A minibinder against a hexapeptide-repeat transferase

The binder covers a largely hydrophobic surface near the target's N-terminus: short helices, a loop bearing a tryptophan, and an exposed strand, bordered by polar and basic side chains. The target is a Bacteroidota hexapeptide-repeat transferase, and the minibinder has 94 residues.

Target: MSRLIAMFKNIFQIQFKYLFHWSLVRINKNSNFHIAKGVKISNSKIFVTKGSSLSIGENTIIKNTHLYVNGNVTIGNNNIIDNGYMNSKLDFNIDGDFNLGNYNRIRSKIWLRFNGKLEIRDRNNINEETEIRCDENIFIGSYNQISYKCSIWDTNTHNIYNDAKRRELTDNFFPIFGYEFEKPRTKAVHIGDDCWISKDVAILKGVIINNSSVIGYRATLSNCEVLSNKVVVQKIENSFHDRE

Starting binder: SKYAKEYAEMAQDIIDALDEDKEVYFKFDPDEEDDEDTPSFEDQKAFFEVFFDHFEEEDKDDADFRELLSLLQGANNEEDLRKFQRVLVKLALS

Predicted starting complex, target first:
């Protein structure tokens, strides 16, 4: 028997409870994996590491997504997770605890590191090219509209080392960059309910946005609190000069 | 195709998992109707070609392997590819 045919014979002997449409799911020993009724997983890859757990609630749809689970992930009911207009598949890289409620449309990249904790409640829309980086704690309430190209980071993402240490890391790990041995500086981020976060907004560590607030186009917030029912805008003054 | 590289990588991930003590789930059904989520002809062809490239040296003299390879290389559209897939499923389950 051809070894190629023997491989497919082994794959076809595995019984599936759920409809996986052109999707790969790999579950390690001593991990938990539960998918409720009506879940559709299409064109996706899901890897669950040893000792981790993944639970997906009823009627949730996951399309064109890479989901790596190293920790505990709970996705509720009736969510839609897909890459939208992007040319690459959506990346959920989870080293920590991620809780997603119900009726959310998520098209953002989500990265948890250092056992970070992300909670997103219900009925949110989060658009393409938005990036959530969680190394400590991010809370997003319900009924939020989060537009395109936003950054929602509770972390400095990297440590700022002195020159000697930075050179040592480069010399020891070249050509690997971006790896962090230590948790960067972090401060929790909180977004309440009914907020509108405009395109290209940066919500950096320590930001608290209370309910019913609007964050204007390309605003950059850091370590501050936006009280309820506020509109945040930026004023820009341009200078015009002749070209030599 | 938009995703051809991704499907080729998925095929390689399946190959890499063959000797691992893990639960691996993957499904395609050549008898299901196409919809918006069905990979394109180019994406599916790229996926299957990875397996033929991987097993070529070991399987090149096997008659069933050569039949399947001929069907895959000769496939020019979705219907041709479904014919290939049906033969593969039949041989694997026989």

All structures and binding effects here are computed, and only experiment could confirm them. Each candidate is made from and compared with the template, the best design so far. Swaps always change the binder.

1. Problem: Assume E20L is introduced. Is binding predicted to drop? Solution: Yes, sharply. The binder's loop residue Glu20 forms a salt bridge with target Arg26, which leucine cannot do. The candidate finds no reliable binding position, suggesting that this charge pair helps anchor the binder.

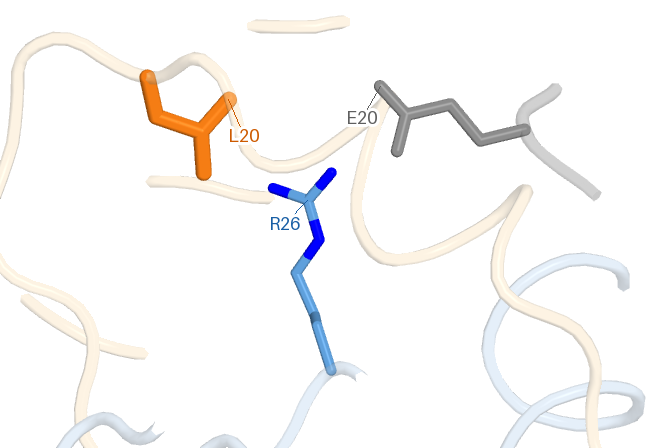
E20L overlaid on the template's pose near target Arg26, with the old side chain gray, the new orange and target residues blue. Each close-up shows one of several predicted models, with close polar atoms joined by dashes; the description keeps to bonds found in a majority of the models.

2. Problem: What do F26P, E32A, F51W and L88E together do to predicted affinity? Solution: They lower it greatly, leaving the pose uncertain. In the template, binder Phe26 lies against target Trp22, while Phe51 and Leu88 meet target Phe8. Proline, extra bulk or a buried charge could each disturb this packing.

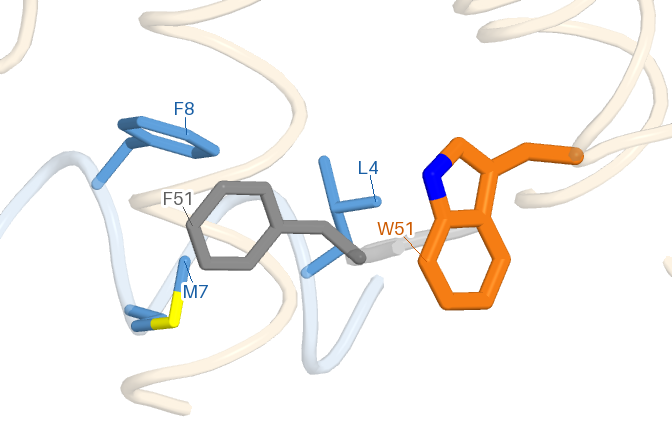
F51W overlaid on the template's pose, with target Leu4, Met7 and Phe8.

3. Problem: Would L18Q, Y25H, E32P and F51W strengthen the modelled grip? Solution: No, it weakens greatly, and no dependable pose emerges. The binder's strand residue Tyr25 sits among target Ile14, Phe16, Phe20, Val25 and Ile27. Smaller, more polar histidine may suit that pocket poorly, though the other swaps could contribute.

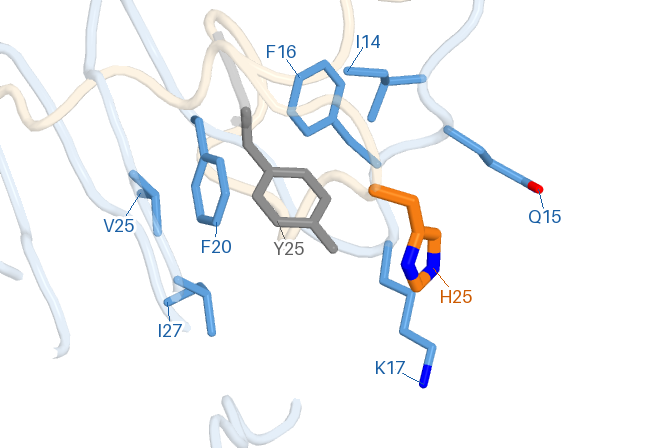
Y25H overlaid on the template's pose, with target residues including Phe16, Phe20 and Val25.

4. Problem: Is the binder expected to bind better or worse after K22V? Solution: Much better. Binder Lys22 puts a positive charge near target Arg26. Valine, which favors strands, probably relieves that repulsion while nestling against target Arg26, Ile27 and Asn28. Binder Asp21 also gains a backbone hydrogen bond with target Lys29. This candidate becomes the template.

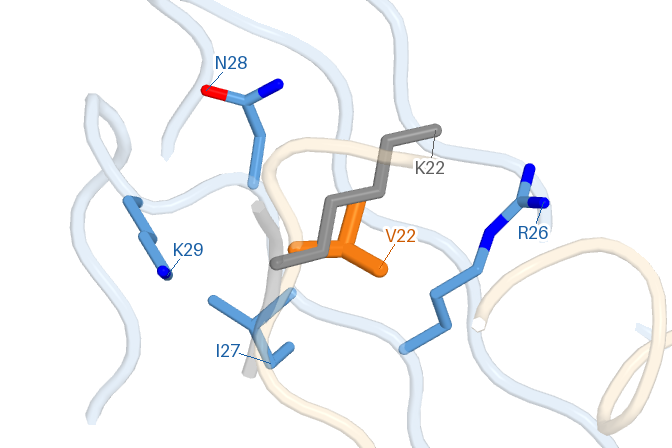
K22V beside target Arg26, Ile27, Asn28 and Lys29.

5. Problem: Could you tell me whether Y3F, Y7L, Y25G and Q44R improve predicted affinity? Solution: No, it drops steeply. Binder positions 3 and 7 lose their hydrogen bonds to target Asn83, Asn43 and Lys89. Gly25 keeps its backbone pairing with target Val25 but leaves the hydrophobic pocket empty. Any of these losses may matter.

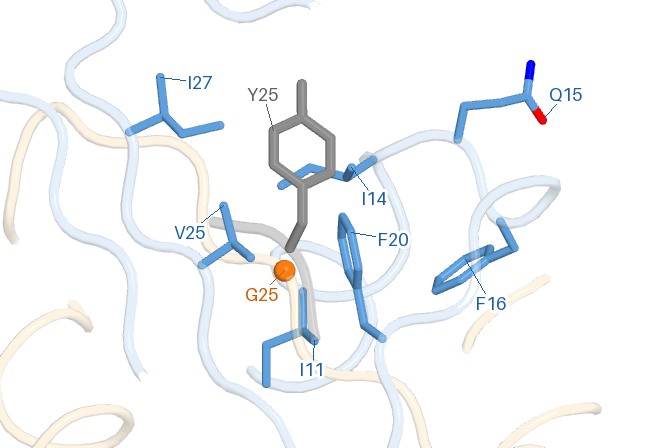
Y25G with target residues including Ile14, Phe16, Phe20 and Val25.

6. Problem: Suppose we make V24A. Is binding predicted to fall? Solution: No, it stays about level. The binder's Val24 only grazes the target strand from Leu24 to Arg26, as does alanine, so little seems to be lost here. The template stands.

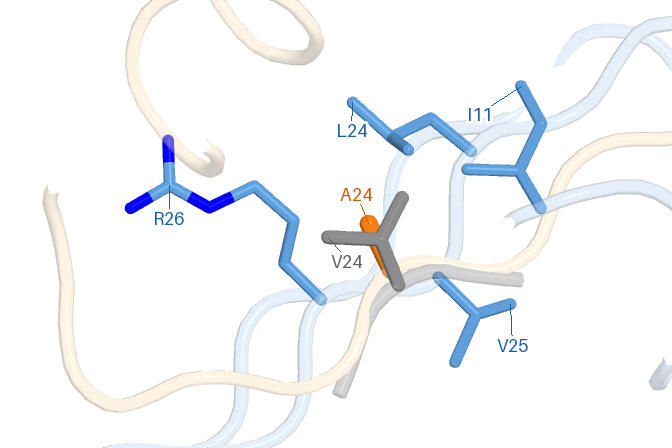
V24A near target Ile11, Leu24, Val25 and Arg26.

7. Problem: What does L18Q do to computed affinity? Solution: It leaves it essentially unchanged, and the swap is not kept. In the binder's first helix, glutamine rests against target Met7 as leucine does. L18Q alone is therefore unlikely to explain candidate 3.

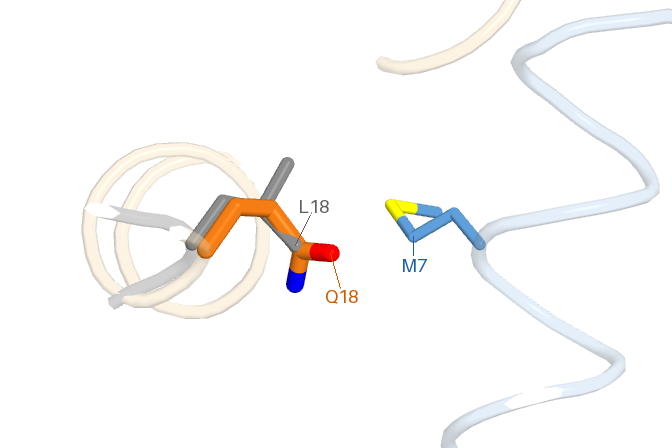
L18Q beside target Met7.

8. Problem: Would Y3F, E20L, V24T and Q85M tighten the predicted grip? Solution: No, it becomes far weaker, with no settled pose. Binder Phe3 lacks the hydroxyl that bonds to target Asn83, and Leu20 cannot pair with target Arg26. Given candidate 1, E20L may suffice to explain this.

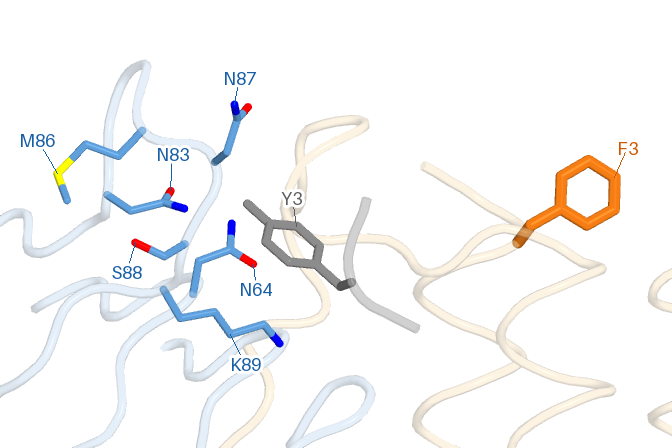
Y3F overlaid on the template's pose, with target residues including Asn83 and Lys89.

9. Problem: Is predicted binding better or worse after F51Y? Solution: Worse. In the binder's second helix, either ring contacts target Leu4, Met7 and Phe8. The added hydroxyl is probably unwelcome in such oily surroundings. Binder Phe26 also loses contact with target Leu24.

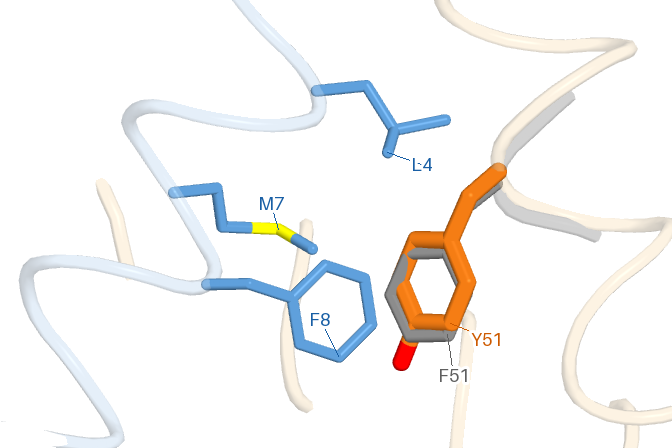
F51Y against target Leu4, Met7 and Phe8.

10. Problem: Please tell me whether K2V, A17G, E23R and F48I improve modelled affinity. Solution: No, it declines. Binder Ile48 loses phenylalanine's contacts with target Phe8 and Trp22, and binder Ala17 becomes helix-weakening glycine. Binder Arg23 keeps its backbone bond to target Ile27 but leaves target Lys29, perhaps repelled. The effects cannot be separated.

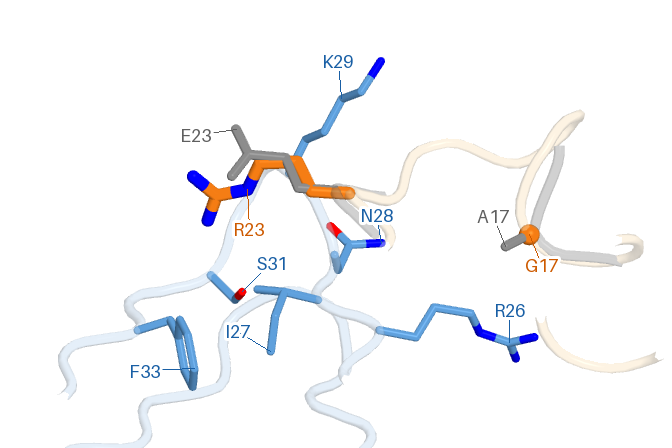
E23R and A17G, with target residues including Arg26, Ile27 and Lys29.

11. Problem: Assume Y7L, D21M, E36R and L68N are introduced. Is binding predicted to drop? Solution: Yes, heavily, and the binder's placement becomes unreliable. The swaps remove side chains that hydrogen-bond to target Asn43 and Lys89 (binder Tyr7), pair with target Lys29 (Asp21) and cover target Ile5 (Leu68). No single cause is isolated.

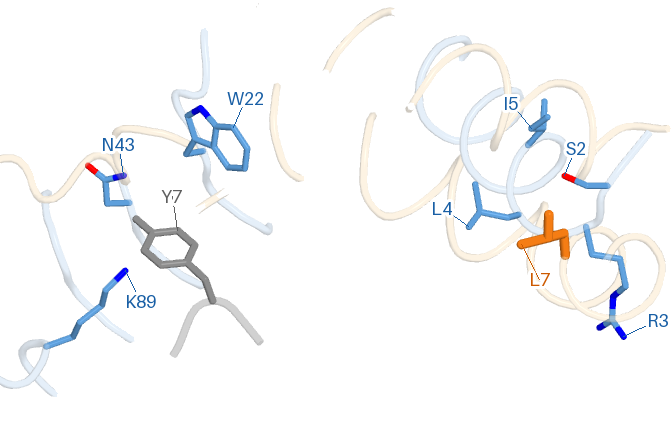
Y7L overlaid on the template's pose, with target residues including Trp22, Asn43 and Lys89.

12. Problem: Tell me what M10L, V22Y, Y25G and K90E do to predicted affinity. Solution: They lower it greatly. Binder positions 10 and 22 keep their partners, and position 90 has none. Gly25 again vacates the pocket by target Phe16 and Phe20, making it the likeliest cause, though it is never tested alone.

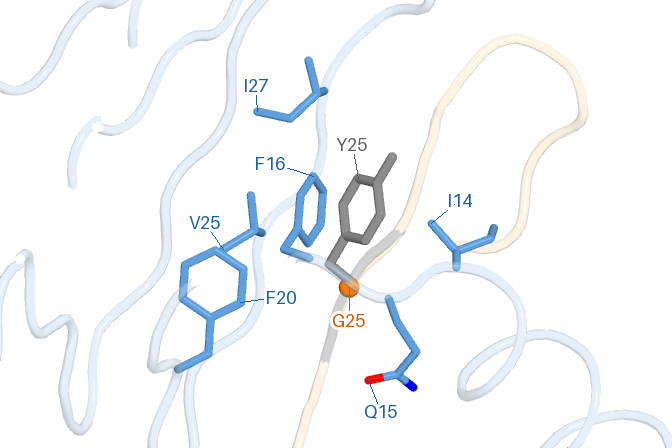
Y25G with target residues including Phe16, Phe20, Val25 and Ile27.

13. Problem: Would E23V strengthen the computed grip? Solution: Yes, it does. Like the binder's Glu23, valine pairs its backbone with target Ile27 and touches target Lys29. The contacts do not explain the gain, though valine's preference for strands might. This is the new template.

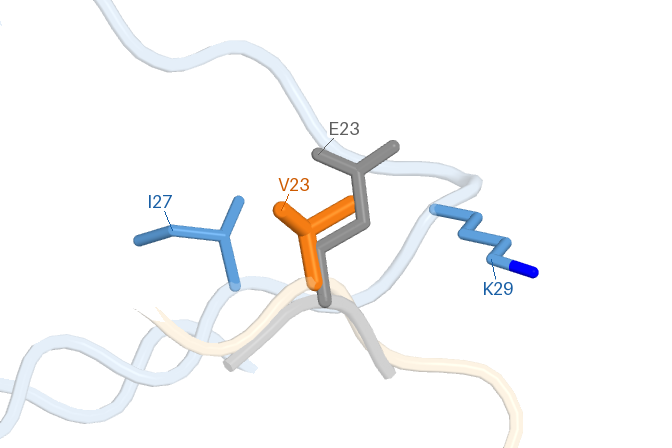
E23V beside target Ile27 and Lys29.

14. Problem: On this template, is predicted binding better or worse after V24A? Solution: Far worse. The binder's strand appears to slip: its Val23 now pairs with target Val25 and its Tyr25 with target Ser23, while its Asp21 loses the salt bridge to target Lys29. The same swap is neutral in candidate 6, so context seems to matter.

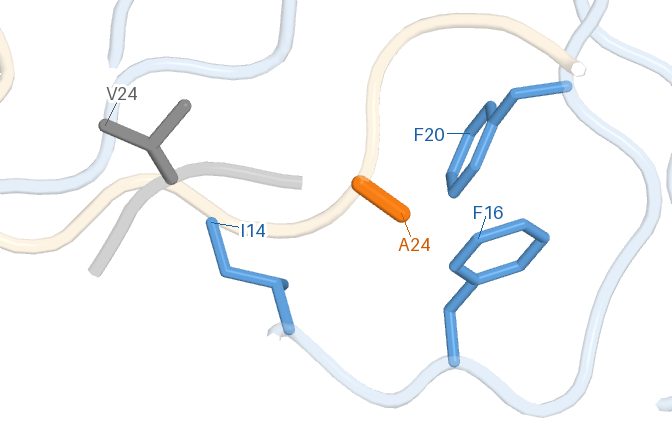
V24A with target Ile14, Phe16 and Phe20, the old binder overlaid on the new pose.

15. Problem: Could you say whether D13E, E32P, F55S and L93I improve expected affinity? Solution: No, it falls a long way. Binder Glu13 preserves the salt bridge to target Lys45, but Ser55 loses phenylalanine's hold on target Arg3, Leu4 and Met7, and binder Ile93 leaves target Phe12. Lost hydrophobic contact is a plausible cause.

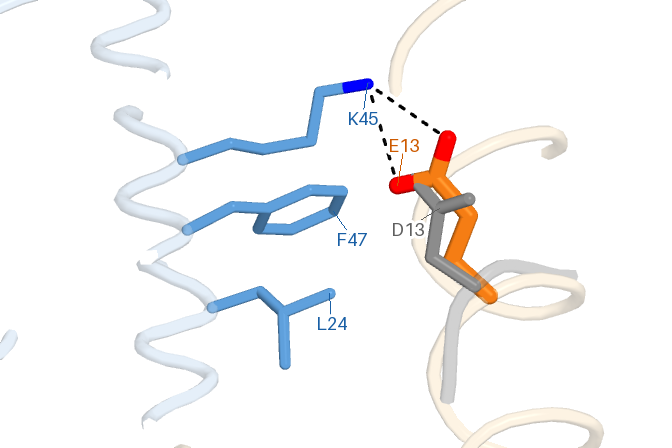
D13E with target Leu24, Lys45 and Phe47.

16. Problem: Suppose we make K2N. Is binding predicted to fall? Solution: No, it holds roughly steady. Near the binder's N-terminus, asparagine gives up lysine's contact with target Asn87, while binder Tyr3 gains a hydrogen bond to that residue's backbone. The position seems peripheral, and the template stands.

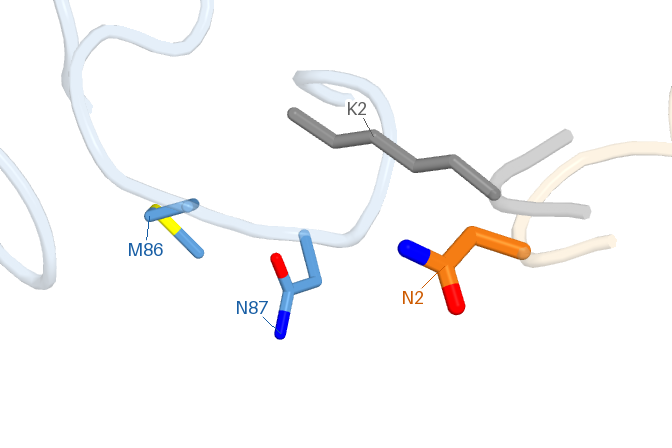
K2N near target Met86 and Asn87.

17. Problem: What do E6D, V24A, K27A and F51L do to predicted affinity? Solution: They raise it. Binder Asp6 keeps the hydrogen bond to target His66 and adds a salt bridge with target Lys89. Binder Ala27 adds a backbone bond with target Phe20, Leu51 retains only target Met7, and Ala24 touches lightly, with no strand slip. No swap earns individual credit, and all are kept.

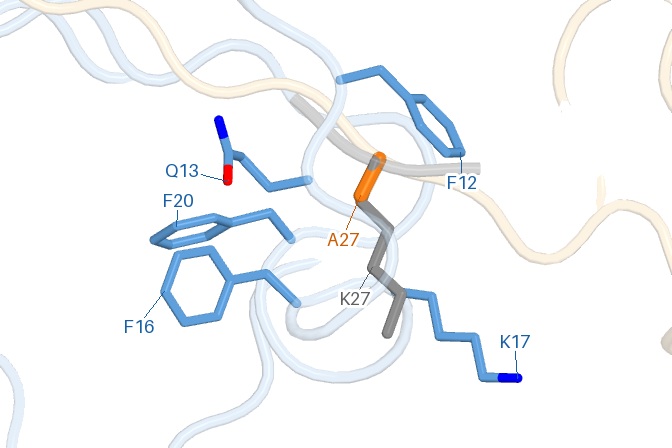
K27A with target Phe12, Gln13, Phe16, Lys17 and Phe20.

Candidate 17 is the best overall, carrying E6D, K22V, E23V, V24A, K27A and F51L. Its modelled interface is confident, and it is predicted to bind far better than the starting binder.

Final binder: SKYAKDYAEMAQDIIDALDEDVVAYFAFDPDEEDDEDTPSFEDQKAFFEVLFDHFEEEDKDDADFRELLSLLQGANNEEDLRKFQRVLVKLALS

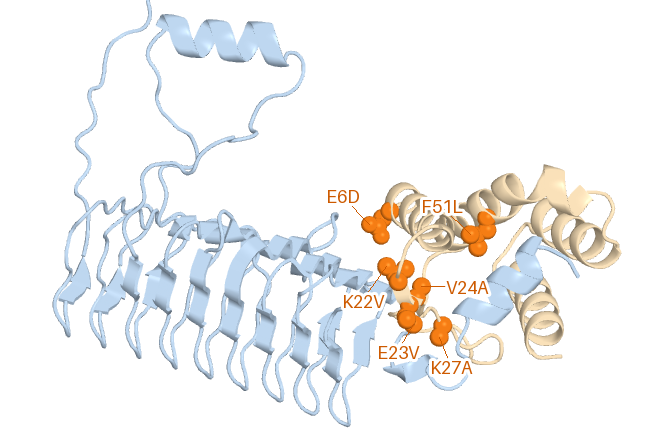
The final complex, with the target pale blue, the binder pale orange and side chains that differ from the start as orange spheres.

What does this target want? The predictions favor a binder strand paired with target Val25 and Ile27, with valines at binder positions 22 and 23 and tyrosine at 25 beside target Phe16 and Phe20. They favor acidic side chains facing the basic rim, most clearly binder Glu20 opposite target Arg26, with Asp6, Asp13 and Asp21 meeting target Lys89, Lys45 and Lys29.

Less directly, they support keeping binder Tyr3 and Tyr7 for hydrogen bonds, Phe26 and Phe48 around target Trp22, and Phe55 over target Leu4 and Met7. Binder position 51 seems to suit a nonpolar side chain no larger than phenylalanine. The predictions argue against a positive charge at 22, a hydroxyl at 51, an emptied pocket around 25, and assuming that alanine at 24 behaves alike in every template.